Mutating a minibinder against RNA polymerase subunit beta

The target is the beta subunit of DNA-directed RNA polymerase from Actinomycetota, possibly just one domain of it. Its site is mostly helical, mixing hydrophobic patches with charged side chains.

Target sequence: MTDSGRNVPRRPVQFGPDELEAHGGTLPGPAELTEIAHETAAVLVGTGRAVDDPDVTARLVALVDDLGLSTVADLWASRPARTLPGALWRLYAVREWVRRQPVEASREYAAGMRFTDVAHAVAGVAEPPGPDEVKALADEILTGVFDGDLAVALERAAAFAAVIAAGRAEMAHDRDDSDPATAGALTTSGAAMQRTGEDLVACAALWRADELD

Starting binder, 72 residues with four helices: MKELLLRLHSLMERFFRRRRRRRSSNFDLRQYMAANLGIDDDDDNEEFWREIEDDPNAFPRFSRRINEMIEQ

Predicted structure:
Amino acid sequence: MTDSGRNVPRRPVQFGPDELEAHGGTLPGPAELTEIAHETAAVLVGTGRAVDDPDVTARLVALVDDLGLSTVADLWASRPARTLPGALWRLYAVREWVRRQPVEASREYAAGMRFTDVAHAVAGVAEPPGPDEVKALADEILTGVFDGDLAVALERAAAFAAVIAAGRAEMAHDRDDSDPATAGALTTSGAAMQRTGEDLVACAALWRADELD
Amino acid sequence: MKELLLRLHSLMERFFRRRRRRRSSNFDLRQYMAANLGIDDDDDNEEFWREIEDDPNAFPRFSRRINEMIEQ
């Protein structure tokens, strides 16, 4: 059971209205952990946008890569999907998946392209990308978080997720009879990817409204 | 930029101090990746996942890069 002890959103309050935390102990309260997650996300995005320099952007991406998947998950994965750190976690996790399974990601993307026109929004890719091309696309999308309009980067990531979700649904359908266990897994992960896409669209809208914390 | 990087360094230092205390947390990265992203949890990947989850050099490496960025 993932009992990080809290589900409290930070956005409407700073400290006072939340549950009082133990002071000075070895176990800081949920409000402090939430604050660190949101502040690190905000500082990272703010630094990249303030400098507007591709070399700095590349170093910020490398800085996140230095933390590693486990650290980034511990930092941001428990934040609600429609917060800045929650969105950053999902973009990072998708990019790490693509890096680790580029052949599978390419297959799923190609399958999804037949059922959606969102590929135009992702970078104008007209033909199915190969493994190296889909890795480059995922890297570009994450890099865009730090060097461009965050709402556009979030929408691009959402479109990528939507294509993958459609691909997983198609591949699950193809395997319903011949390999029901694989079909079930694809259905589950496809539904999760679809929710990720929907959440990222919502995050882009929140960012434009100055409400993504 | 220097001020933002120093702030980030301080936040992550606090985070890593707590993370050592919370290494027994219930978050299961492998299960998350399998259920949400479809990465198989086969035995071929076990050594990789173990290495990623237990990286005692993550903060030293992060800190070194921040210091290099500040000094440039």

All structures and outcomes here come from computer predictions, not measurements. Each step mutates the reference, meaning the best binder so far.

1. What do L8->V and R21->F in helix 1 do, together with N26->D in a loop? Predicted affinity holds steady, so the reference stays. Valine keeps leucine's packing on target T40 and L44, suggesting that a smaller hydrophobe suffices. Binder F21 settles on target L27, which arginine only grazed, while position 26 loses its faint contact.

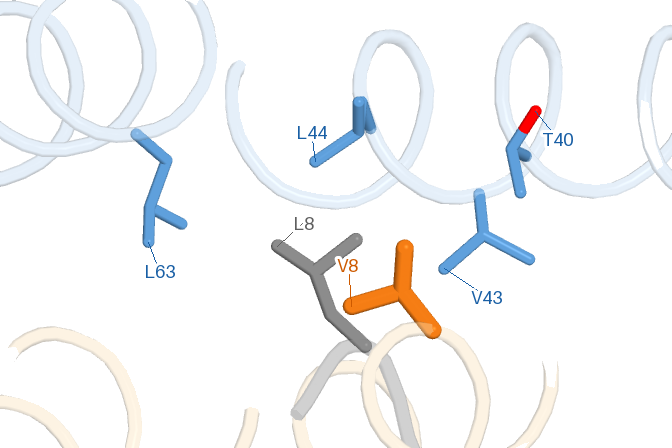
L8->V near target T40, V43, L44 and L63, with the old side chain gray, the new one orange and target residues blue. These views use one predicted model apiece and draw its polar contacts as dashes; only those that persist from model to model count as bonds in the text.

2. How do F15->M and R19->Q in helix 1 fare? The design ranks about the same and is set aside. Methionine keeps target D74 and L75 but loses I36. Glutamine trades arginine's salt bridge to target D74 for a hydrogen bond and releases S70 and T71. These losses carry no evident cost.

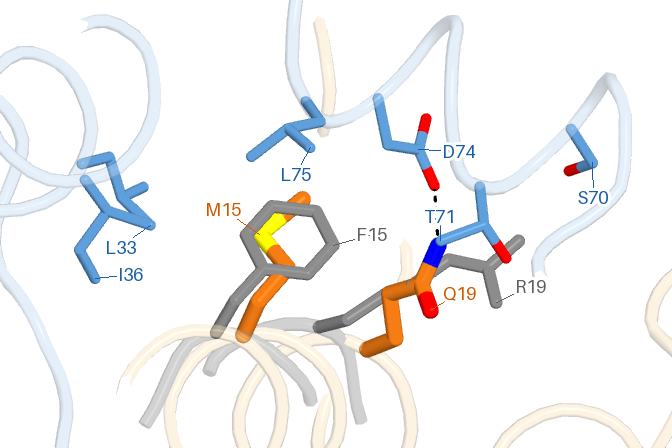
F15->M and R19->Q near target I36, S70, T71, D74 and L75.

3. What follows from the loop mutation N26->L with A58->V in helix 4? Predicted affinity is unchanged, and neither is kept. Valine packs on target L67, which alanine only brushed, while leucine finds no lasting partner.

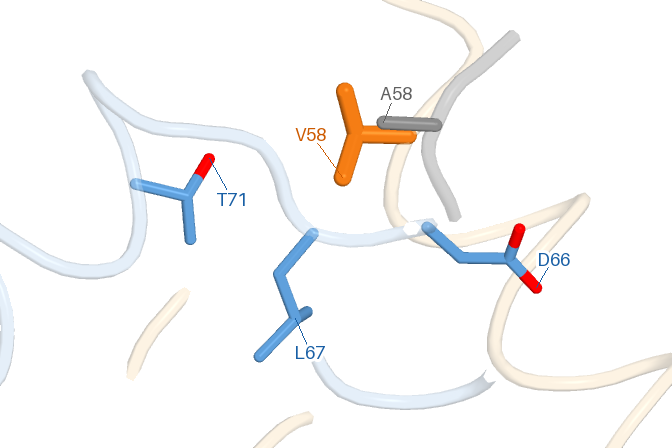
A58->V near target D66, L67 and T71.

4. Where do Y32->F, M33->F and N36->L in helix 2 leave the design? It ranks level with the reference, which stands. Binder F32 still meets target W89, and F33 now packs on target L69, W89 and A93. However, the pose shifts: position 36 loosens from target A192, and binder F27 leaves target A73 and A77. Gains and losses may cancel.

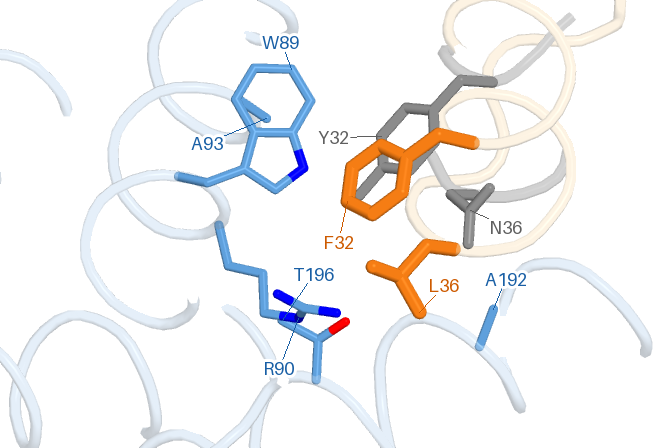
N36->L and Y32->F near target W89, A93, A192 and T196.

5. What about L11->V in helix 1 with R61->K in helix 4? No change in affinity is expected, and both are dropped. Valine retains target E39 and T40 and adds I36. Lysine still lies against target D66 but lacks arginine's hydrogen bond to its backbone.

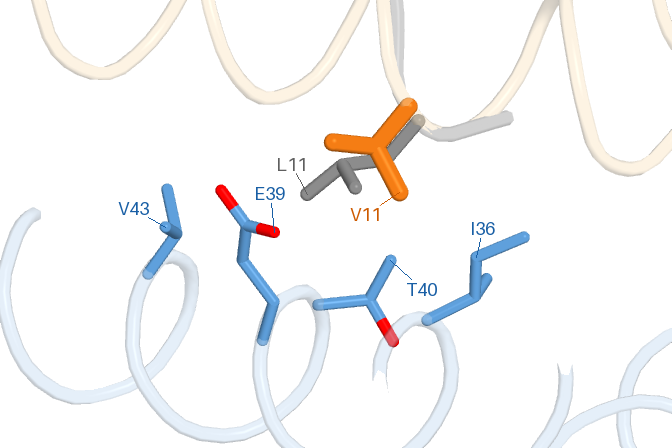
L11->V near target I36, E39, T40 and V43.

6. How does the binder respond to M1->E at its tip and R14->K in helix 1? It ranks much as before, leaving the reference in place. Glutamate gives up methionine's packing on target T47, V51 and V56. Lysine, positive like arginine, preserves the salt bridge to target E32 and the packing on I36.

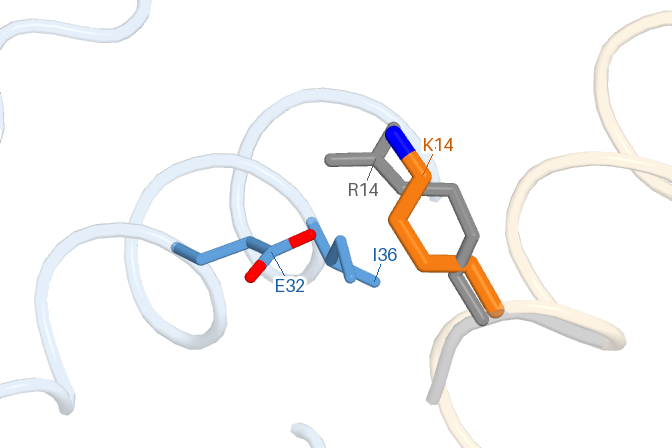
R14->K near target E32 and I36.

7. What comes of R14->Y, N36->Q and I52->N, in helices 1, 2 and 3? Predicted affinity stays level, and none carries forward. Tyrosine replaces the salt bridge to target E32 with a hydrogen bond, so a charge seems optional there. Binder Q36 adds a backbone hydrogen bond with target R168, and N52 meets target L69 as isoleucine did.

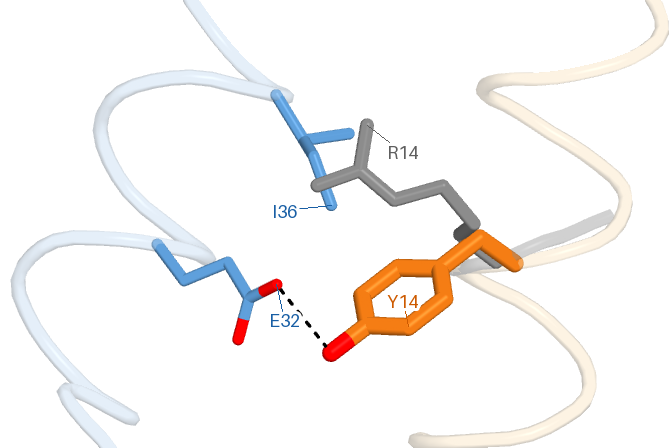
R14->Y near target E32 and I36.

8. What happens with M33->F and L37->F in helix 2? The binder is predicted to bind more tightly and becomes the reference. Its F33 packs on target L69, W89 and A93, where methionine made little contact. Its F37 keeps target V94 and W97 and reaches M193, though leucine's backbone hydrogen bonds disappear. The rings plausibly fill this hydrophobic patch better, but neither mutation is tested alone.

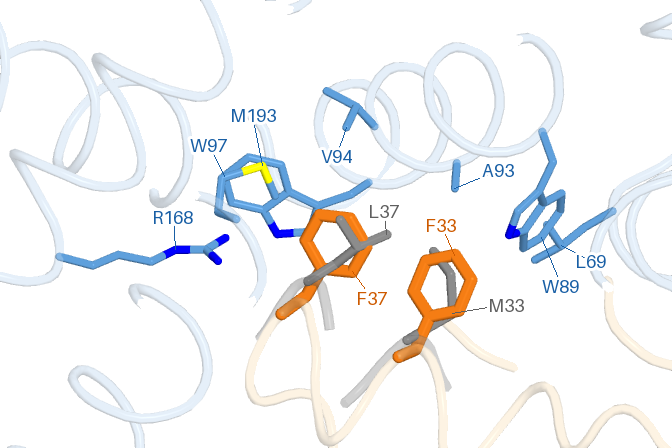
L37->F and M33->F near target L69, W89, A93, V94, W97 and M193.

9. How do M12->D in helix 1, N36->M in helix 2 and I39->F in a loop play out? The design ranks far worse and is discarded. No reliable pose emerges, so its contacts are unknown. Previously, binder M12 packed on target L67 and L75, N36 hydrogen-bonded with target R168, and I39 touched target Q101. Burying a charge against two leucines is a likely cause, though the other mutations may contribute.

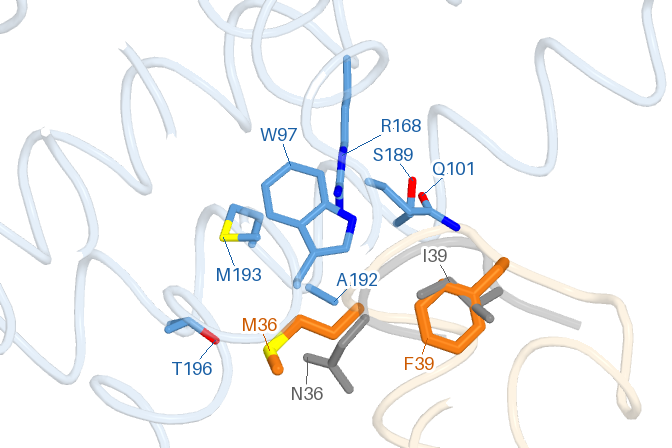
N36->M and I39->F near target W97, Q101, R168 and A192.

10. What is the effect of R14->K and R18->I in helix 1 with R61->N in helix 4? Predicted affinity rises, making this the new reference. Isoleucine keeps arginine's contact with target L33 and adds P28, both nonpolar partners suited to its branched side chain. Lysine maintains the salt bridge to target E32, while asparagine merely packs on target D66, losing a salt bridge and a hydrogen bond. Position 18 is the likeliest source of the gain.

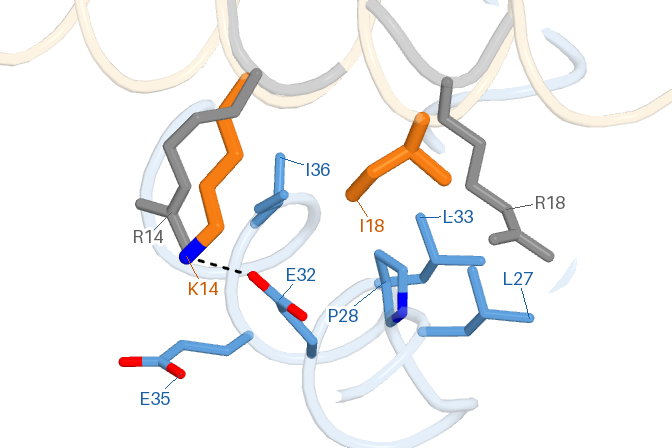
R18->I and R14->K near target P28, E32, L33 and I36.

11. What results from N36->I in helix 2 and M69->L in helix 4? Predicted affinity is lower, so the reference remains. Isoleucine keeps the backbone hydrogen bond with target R168 and adds packing on A192. Leucine touches target R59 and L63, just as methionine did. These contacts do not explain the decline.

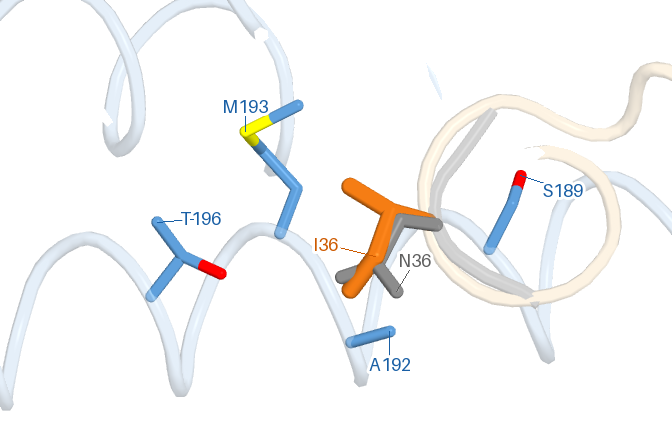
N36->I near target S189, A192, M193 and T196.

12. How do L4->N in helix 1 and A58->G and N61->R in helix 4 compare? They rank alongside the reference and are not adopted. Asparagine keeps leucine's packing on target V43 and T47 and hydrogen-bonds to T47. Glycine largely loses target L67, while arginine regains the hydrogen bond to target D66's backbone.

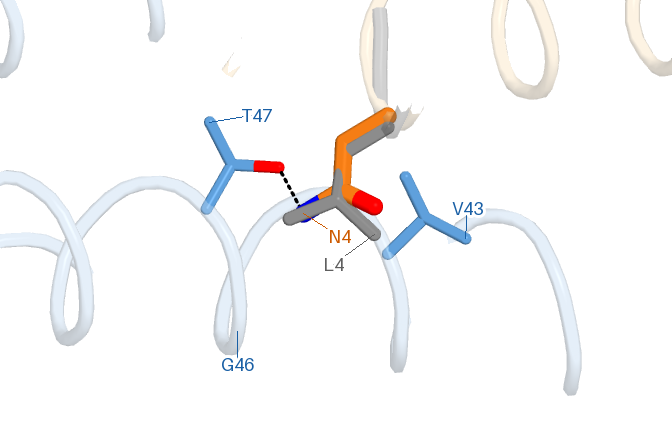
L4->N near target V43, G46 and T47.

13. What do K14->R, Y32->F and M69->L, in helices 1, 2 and 4, bring? The combination is expected to reduce affinity and is dropped. Arginine forms salt bridges to both target E32 and E35, and phenylalanine adds target A93 to W89, but leucine loses target L63. Since M69->L also appears in step 11, flexible methionine may fit better there, although no step isolates it.

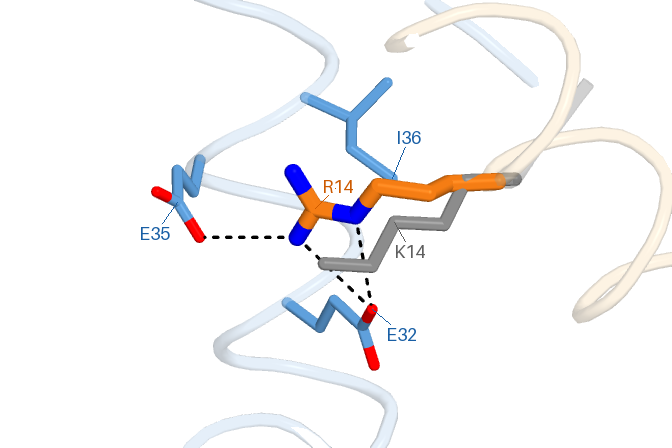
K14->R near target E32, E35 and I36.

14. What happens when the loop mutation F27->Y joins F33->L and F37->V in helix 2? Predicted affinity is similar, and the reference holds. Tyrosine loses target A73, A77 and W89, leucine loses target L69, and valine loses target V94 and M193. Binder Y32 picks up target A77 and S78, and V37 forms a backbone hydrogen bond with target R168, perhaps compensating. The rings from step 8 are apparently not the only workable arrangement.

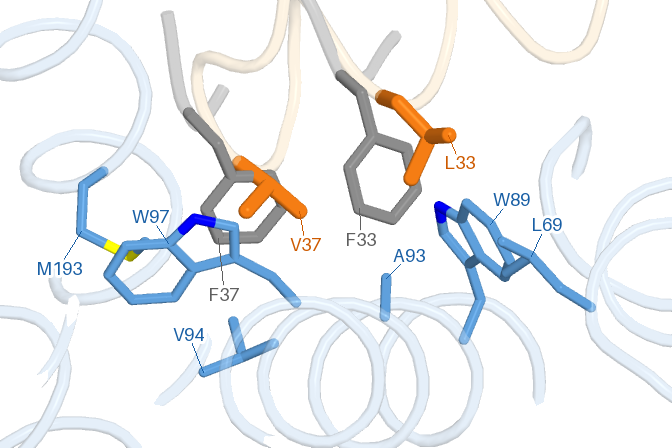
F37->V and F33->L near target L69, W89, V94, W97 and M193, with the old binder overlaid on the new pose.

15. How does A35->E in helix 2 fare with F62->R in helix 4? The binder is predicted to bind more weakly, so neither stays. Position 35 hardly meets the target in either form. Arginine exchanges phenylalanine's packing on target L63 and L67 for hydrogen bonds to T71 and the L67 backbone. Binder F16 and A58 also leave target L67, suggesting that polar bonds poorly replace this hydrophobic cluster.

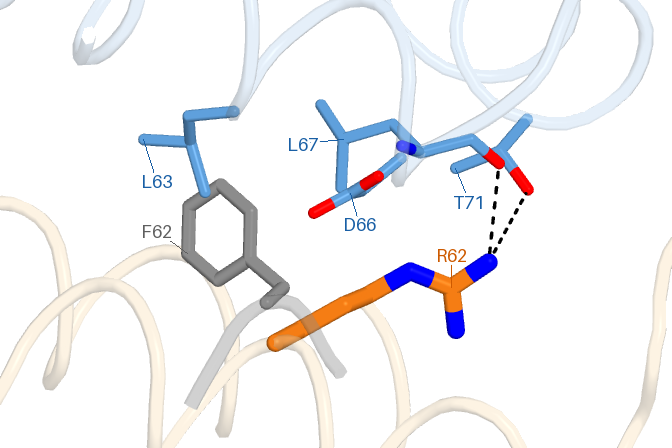
F62->R near target L63, D66, L67 and T71.

16. What if K14->R and N61->R restore two starting residues in helices 1 and 4? Predicted affinity barely moves, and the reference is retained. Binder R14 keeps the salt bridge to target E32, and R61 recovers its salt bridge and hydrogen bond with target D66. Only R18->I remains from step 10, which supports crediting it with that gain.

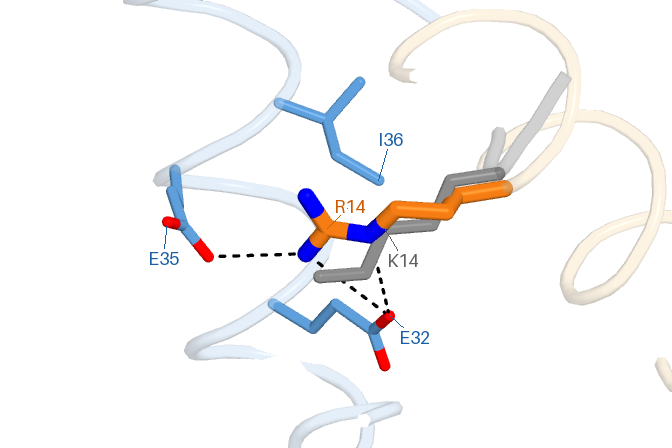
K14->R near target E32, E35 and I36.

17. What do L4->V, L5->H and K14->L do in helix 1? Predicted affinity falls sharply, and all are rejected. The pose shifts: position 4 moves from target V43 and T47 to V51, and position 14 from target E32 and I36 to E39 and T40. Histidine makes no stable contact, and binder R7 loses its salt bridge to target E39. Unlike arginine, lysine or tyrosine, leucine has no polar group for target E32, which may let the helix slip, but the cause is not isolated.

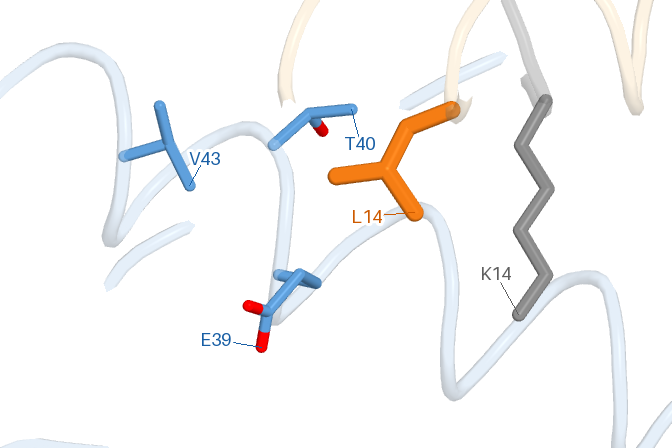
K14->L near target E39, T40 and V43, with the old binder overlaid on the new pose.

The best design comes from step 10 and carries R14->K, R18->I, M33->F, L37->F and R61->N. It ranks better than the start, with a confidently predicted interface.

Final binder: MKELLLRLHSLMEKFFRIRRRRRSSNFDLRQYFAANFGIDDDDDNEEFWREIEDDPNAFPNFSRRINEMIEQ

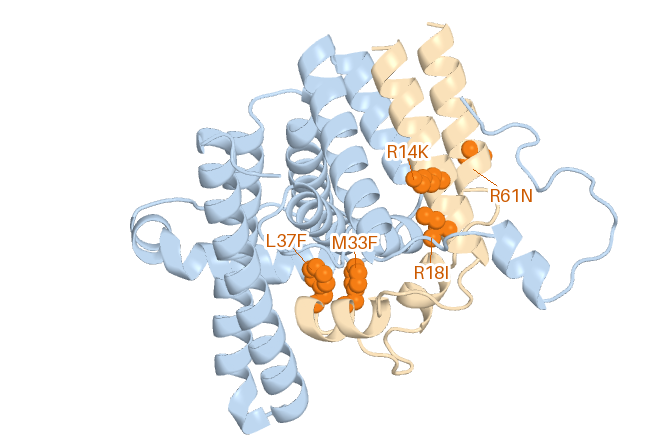
The final complex, with the target pale blue, the binder pale orange and side chains that differ from the start as orange spheres.

For this target, the predictions favor hydrophobic coverage of several patches. Binder M12 and F62, alongside F15 and F16, cover target L63, L67 and L75. Isoleucine at binder position 18 suits target P28 and L33. Phenylalanines at binder positions 33 and 37 suit the surface around target W89 and W97, though smaller hydrophobes can serve when neighbors adjust. Binder position 14 appears to need a charged or hydrogen-bonding partner for target E32, and methionine is the safer choice at 69.

The predictions argue against charges at binder positions 12 and 62, and against leucine at 14 or 69, although each is tested only with other mutations. Extra salt bridges or hydrogen bonds to target D66 bring no clear predicted gain.